Interviewer: The target is a DUF4354 domain-containing protein from Pseudomonadota.

Its sequence is: MKKSYLLLYPICFLFSIAASSVPPEVIVYAKQKETGSIFSPHKFTYTKDFDVTVVNFSQGEIDLSKYCFKAMLGMKEFNVDTIDEKLASKKLKNGERLRGVVVFSSNNSDVTQANIVQLTDKCKKN

The starting nanobody, numbered sequentially along its chain, is: QVQLVESGGGMVQPGGSLRLSCAASGFSIQFSAMAWVRRAPGKGPEWVSTIIGTEGNTYYADSVKGRFTISRDNAKNTLYLQMNSLKPEDTALYYCARGGVRSLGYSVEDLDYWGQGTQVTVSS

This is the structural model for those sequences.
Amino acid sequence: MKKSYLLLYPICFLFSIAASSVPPEVIVYAKQKETGSIFSPHKFTYTKDFDVTVVNFSQGEIDLSKYCFKAMLGMKEFNVDTIDEKLASKKLKNGERLRGVVVFSSNNSDVTQANIVQLTDKCKKN
Amino acid sequence: QVQLVESGGGMVQPGGSLRLSCAASGFSIQFSAMAWVRRAPGKGPEWVSTIIGTEGNTYYADSVKGRFTISRDNAKNTLYLQMNSLKPEDTALYYCARGGVRSLGYSVEDLDYWGQGTQVTVSS
Repeated sequence: MKKSYLLLYPICFLFSIAASSVPPEVIVYAKQKETGSIFSPHKFTYTKDFDVTVVNFSQGEIDLSKYCFKAMLGMKEFNVDTIDEKLASKKLKNGERLRGVVVFSSNNSDVTQANIVQLTDKCKKN
Repeated sequence: QVQLVESGGGMVQPGGSLRLSCAASGFSIQFSAMAWVRRAPGKGPEWVSTIIGTEGNTYYADSVKGRFTISRDNAKNTLYLQMNSLKPEDTALYYCARGGVRSLGYSVEDLDYWGQGTQVTVSS
């Protein structure tokens, strides 16, 4: 009885980490500020605001309108509620820095504990 | 220069409908809290409705919930208030207003820019 060799090739799982197109030389500093809650009849929303500084150490210009901020608590992401418009629209030259306020909100109180702000190109369309 | 210009007010019978518009210029409404506030004759300002930020969450005073709908068109930079099932007590001067970045948009005291208002009159 002929034994067939079944050659199992190792499947190399290339984990494609979805690389952000944000250059690594663009640095976001975030200082935690106030937390709050919005109470209106039948809706309760929590907020966290940050003083954000963006510094462009890259050789090129960065167009902030192509990116968005996220607040993080571990694996949880929270979306911007209100933002200083310049942080959403300005083009930063090499060496330029920009400060402004970003407010995040959620119906989940975990947003009040968010401690990290990231810039990403993975933005939801409005 | 920030400007807010309301329109769409008028006279209407009880049970009728009106749609208010607020054309904004000098800023993008999608990044702010935007509110409607009304002032009835002889009364102080009363918050009506707010739409907030990039997510566009909406909030309503109890007196208008289920009858009024706030919305916006970010491409036209225009805020709307659809008012249905209008009552005589809805008679007021209706203002479009913007909150600052840290404003929650529910407190009249936190609204930093105001339009001139559009009159809504509900009577037989």

Designer: All structures and outcomes here are computed predictions, with nothing measured.

Interviewer: Does Arg102→Ser + Tyr106→Ile in the binder favour or disfavour binding?

Designer: It is predicted to disfavour binding, so the start remains the reference. In CDR3, Arg102 forms salt bridges with the target's Asp49 and Asp51, while Tyr106 rests on target Ile38. The variant has no reliable placement, so its contacts cannot explain the loss.

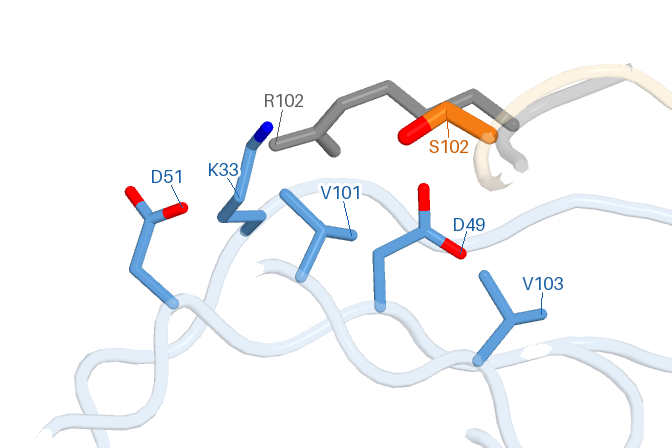
Arg102→Ser near target Asp49 and Asp51, with the old side chain gray, the new one orange and target residues blue. Here and below, any dashes link polar atoms that lie close in one sampled model; only those that persist from model to model count as bonds in the text.

Interviewer: Would swapping the reference for the Glu55→Leu variant improve binding?

Designer: Yes, a predicted improvement, and it becomes the reference. Glu55 in CDR2 hydrogen-bonds to the target's Asn79, whereas leucine lies against its Asp81 and Ser105. Replacing a negative charge near Asp81 with a nonpolar surface probably outweighs the lost bond.

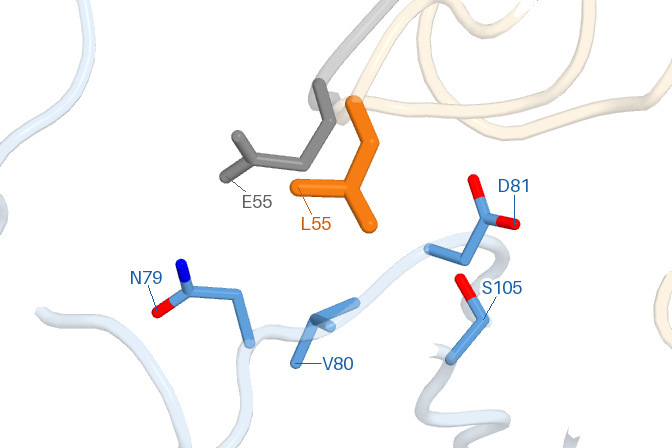
Glu55→Leu beside target Asn79, Asp81 and Ser105.

Interviewer: Does Leu55→His push affinity up or down?

Designer: Down, in the prediction, so leucine stays. Histidine still meets the target's Asp81 but not Ser105, and binder Leu104 loses touch with target Ile38. A flat, polar ring seems to fit here less well than an aliphatic chain.

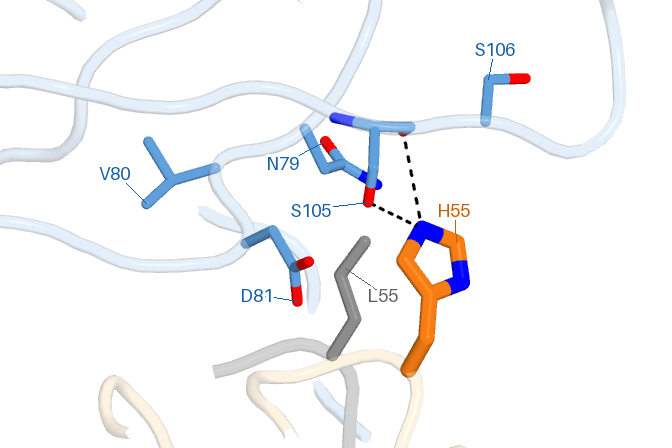
Leu55→His with target Asn79, Asp81 and Ser105.

Interviewer: Does Ser28→Lys + Gly53→Ser make the binder weaker or stronger?

Designer: Far weaker, as modelled, and neither change is kept. Ser28 in CDR1 hydrogen-bonds to target Glu85 through both backbone and side chain, while Gly53 in CDR2 only grazes target Asp81 and Thr82. Lysine might disturb those bonds, or serine crowd a tight spot, but the variant's position is too uncertain to tell.

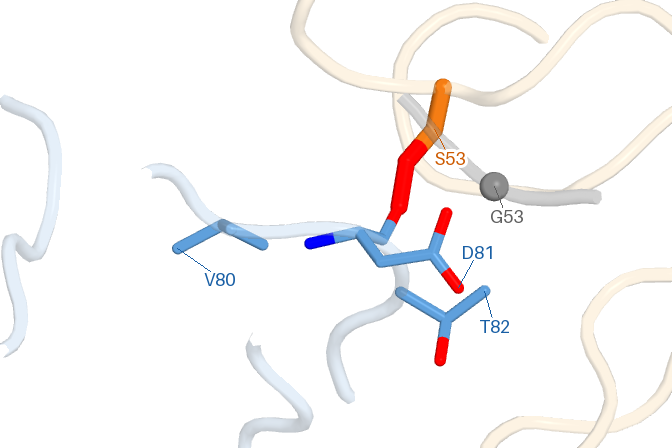
Gly53→Ser next to target Val80, Asp81 and Thr82.

Interviewer: Is Phe31→Tyr + Arg102→Ser favourable for binding?

Designer: No, it is computed to be unfavourable, and the reference stands. In CDR1, Tyr31 keeps phenylalanine's backbone bond to target Ile83 and its packing against Ile83 and Ala88, but not Glu85. Ser102 offers a hydrogen bond to target Asp49 in place of the salt bridges to Asp49 and Asp51, and binder Leu55 loses its packing. Lost charge pairing is a plausible cause, though neither change is tested alone.

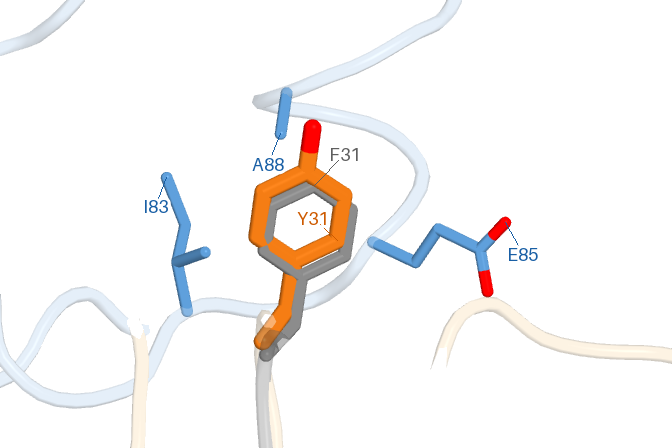
Phe31→Tyr with target Ile83, Glu85 and Ala88.

Interviewer: What is your verdict on Ser32→Tyr + Leu104→Arg: a help, a hindrance or neither?

Designer: A predicted help, and both enter the reference. Ser32 in CDR1 hardly reaches target Thr82, while tyrosine lies against target Glu85 and hydrogen-bonds to its backbone. In CDR3, Arg104 preserves leucine's contact with the target's Ile38, adding a salt bridge to Asp81 and a hydrogen bond to Thr82. Arginine's hydrocarbon stem and charged tip appear to suit that mixed surface, but either change could account for the gain.

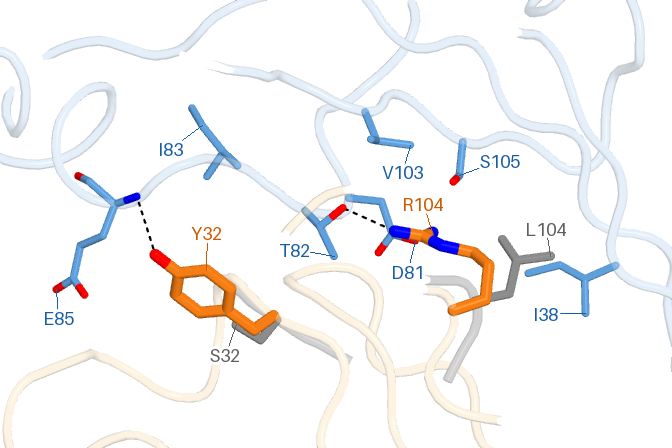
Leu104→Arg and Ser32→Tyr among target Ile38, Asp81, Thr82 and Glu85.

Interviewer: Does Ser28→Ala + Ile52→Glu favour or disfavour binding?

Designer: It strongly disfavours predicted binding, so both are dropped. Ala28 retains the backbone bond to target Glu85 but lacks the hydroxyl for the side-chain bond. Ile52 in CDR2 only brushes the target, whereas glutamate presses a negative charge against its Asp81. Repulsion and the missing bond may both contribute.

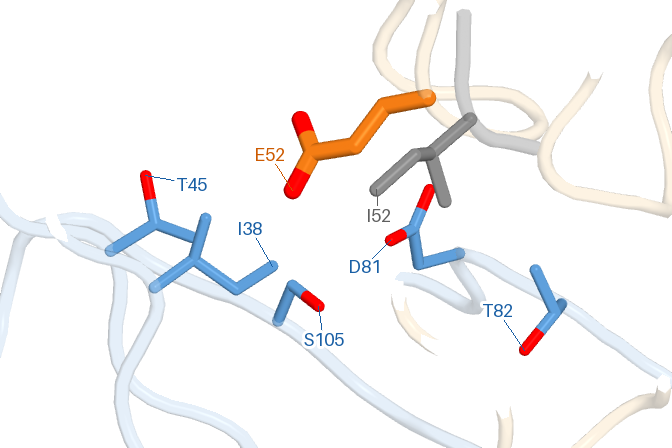
Ile52→Glu near target Ile38, Asp81 and Thr82.

Interviewer: Would replacing the reference with the Phe31→Thr variant be an improvement?

Designer: No, a large predicted setback, so Phe31 stays. Its ring covers the target's Ile83, Glu85 and Ala88, and its backbone pairs with that of Ile83. No dependable binding arrangement emerges for the variant. I infer that small, polar threonine cannot replace the ring's broad packing surface.

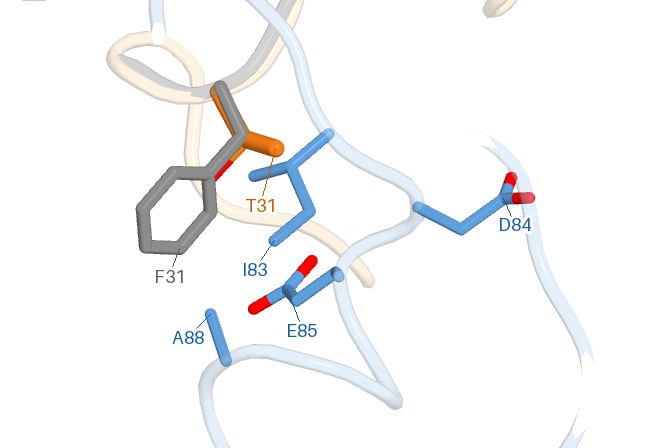
Phe31→Thr, overlaid on the reference's pose, with target Ile83, Glu85 and Ala88.

Interviewer: Which way does Leu55→Glu move affinity, up or down?

Designer: Down, as computed, and leucine is retained. Glutamate regains the hydrogen bond to the target's Asn79 but gives up the packing against Asp81 and Ser105. This mirrors the second round, again suggesting that nonpolar contact is worth more here than a bond from an acidic side chain.

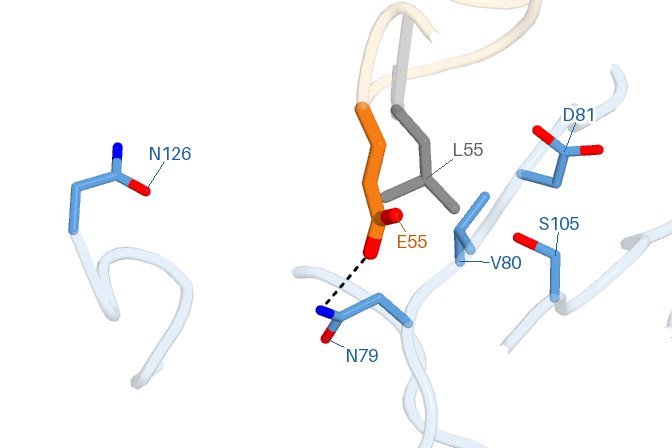
Leu55→Glu alongside target Asn79, Asp81 and Ser105.

Interviewer: Is the binder weaker or stronger with Gly53→Leu + Tyr59→His?

Designer: Much weaker, by prediction, so the reference holds. Leu53 presses on target Asp81, which glycine scarcely meets. Tyr59 in CDR2 rests on the target's Ile38 and Ser40, while histidine hydrogen-bonds to Ser40 and leans on Lys43. Binder Thr54 also loses its backbone pairing with target Asp81, and binder Tyr32 its bond to target Glu85. Bulk at position 53 may displace the loop, though histidine could share the blame.

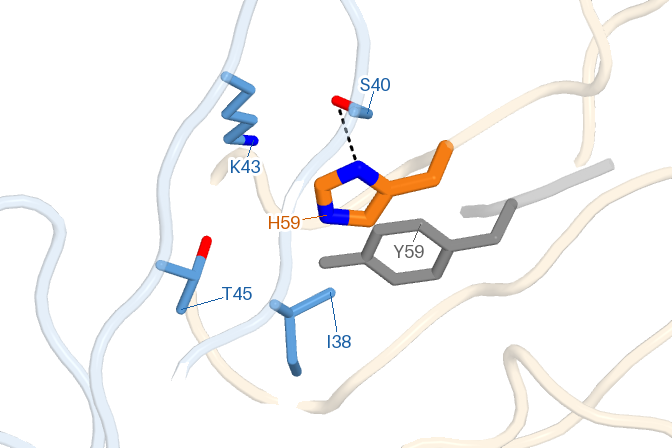
Tyr59→His with target Ile38, Ser40, Lys43 and Thr45.

Interviewer: Would you call Ile52→Leu + Tyr59→Leu favourable?

Designer: No, it is modelled as highly unfavourable, and neither is carried forward. Leu52 settles against the target's Ile38, while Leu59 lets go of Ile38 and keeps Ser40. Binder Arg104 trades its links to target Asp81 and Thr82 for a salt bridge with Asp49. These changes seem to reorganise their neighbours, which may be the real cost.

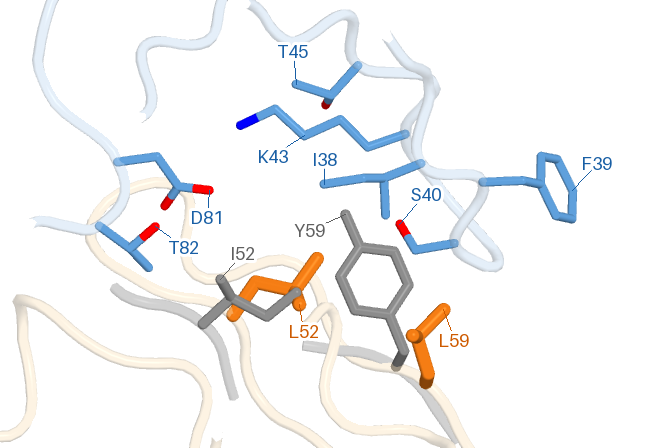
Tyr59→Leu and Ile52→Leu around target Ile38, Ser40, Asp81 and Thr82.

Interviewer: Is the binder's Val101→Ile a help, a hindrance or neither?

Designer: A predicted hindrance, so valine remains. Either residue in this CDR3 position makes a backbone hydrogen bond to the target's Thr82 and nestles against its Thr82, Ile83, Asp84 and Val101. The local contacts therefore don't explain the result, although binder Tyr32 loses its bond to the backbone of target Glu85.

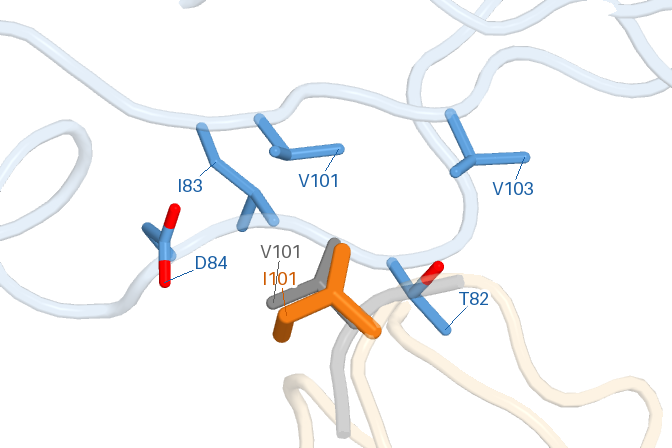
Binder Val101→Ile facing target Thr82, Ile83, Asp84 and Val101.

Interviewer: Does Ile52→Arg + Arg104→Leu favour or disfavour binding?

Designer: Neither, as predicted binding is about the same, and the reference is unchanged. Leu104 still touches the target's Ile38 but gives up the salt bridge to Asp81 and the bond to Thr82. Arg52 reaches further than isoleucine, contacting Ile38 and making its own salt bridge to Asp81. It seems that Asp81's positive partner can come from either loop.

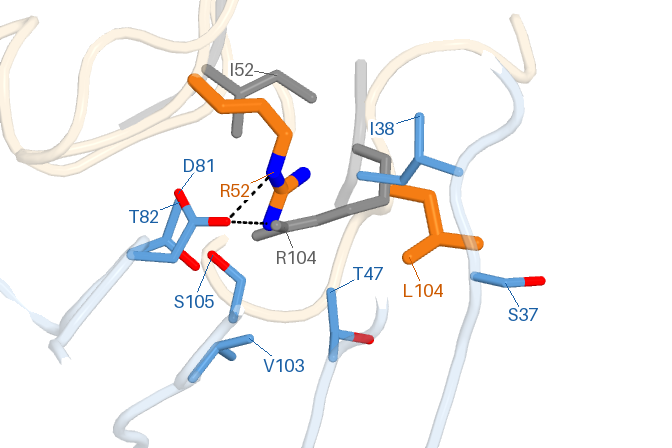
Arg104→Leu and Ile52→Arg near target Ile38, Asp81 and Thr82.

Interviewer: Would the Leu55→Arg + Arg104→Gln variant improve on the reference?

Designer: No, it is a major computed setback and is set aside. Arg55 exchanges leucine's packing for a hydrogen bond to the backbone of target Ser105. Gln104 stays on the target's Ile38 but loses the links to Asp81 and Thr82. Unlike in the previous round, the new arginine does not replace the salt bridge, which may explain the difference.

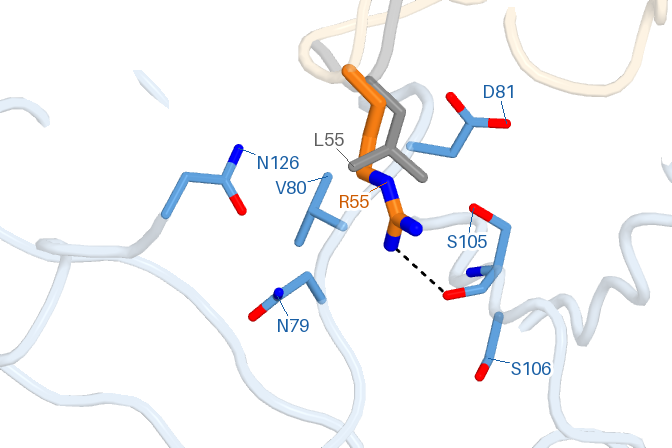
Leu55→Arg beside target Asn79, Asp81 and Ser105.

Interviewer: Does Thr54→Leu + Leu55→Ile send affinity up or down?

Designer: Up, in the prediction, and both join the reference. Thr54 hydrogen-bonds to the backbone of target Val80, whereas leucine packs against that residue and keeps the backbone pairing with Asp81. Ile55 retains contact with the target's Asp81 and Ser105, also reaches Val80, and adds a backbone bond to Asp81. Together they appear to seat CDR2 more snugly along the target.

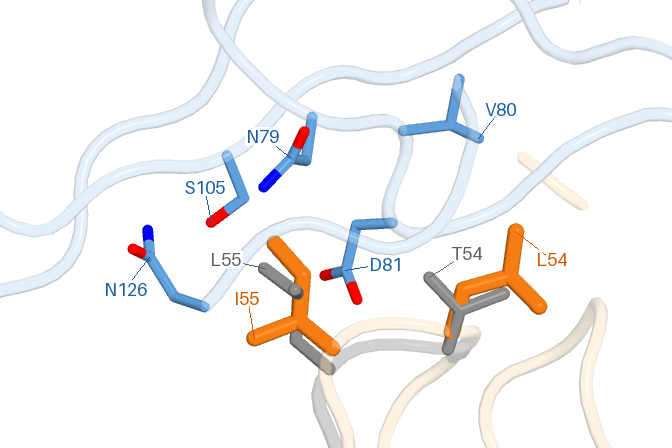
Leu55→Ile and Thr54→Leu with target Val80, Asp81 and Ser105.

Interviewer: Which design ranks best overall?

Designer: The one carrying Ser32→Tyr + Thr54→Leu + Glu55→Ile + Leu104→Arg. It is predicted to bind far better than the start, with a confidently modelled interface.

Its sequence is: QVQLVESGGGMVQPGGSLRLSCAASGFSIQFYAMAWVRRAPGKGPEWVSTIIGLIGNTYYADSVKGRFTISRDNAKNTLYLQMNSLKPEDTALYYCARGGVRSRGYSVEDLDYWGQGTQVTVSS

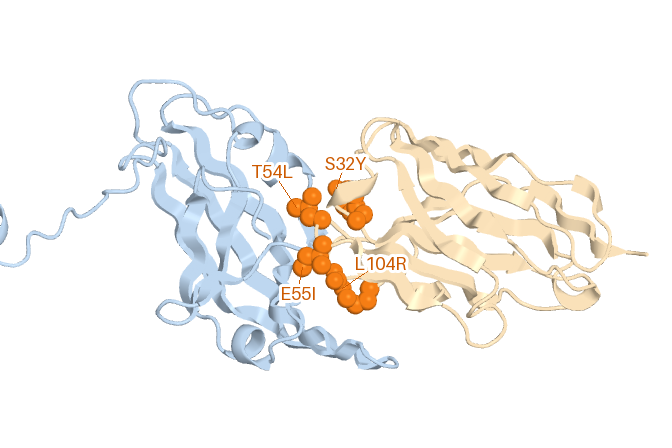
The whole final complex, with the target pale blue, the binder pale orange and side chains that differ from the start as orange spheres.

Interviewer: What does this target want from a binder?

Designer: The predictions favour backbone hydrogen bonds along the target's strand from Asp81 to Ile83, surrounded by close packing. On the binder, that means a phenyl ring at 31, valine at 101 and branched nonpolar residues at 55 and, less certainly, 54. Ser28 and Tyr32 offer hydroxyls to target Glu85, while Tyr59 and Tyr106 cover target Ile38. They also favour positive partners for the target's acids: Arg102 for Asp49 and Asp51, and Arg104, or perhaps Arg52 instead, for Asp81.

They disfavour threonine at binder position 31, glutamate or histidine at 55, and isoleucine at 101. More tentatively, since the evidence comes from paired changes, they argue against an acid at 52, anything larger than glycine at 53, replacing Ser28 or Tyr59, and leaving those target aspartates without an arginine.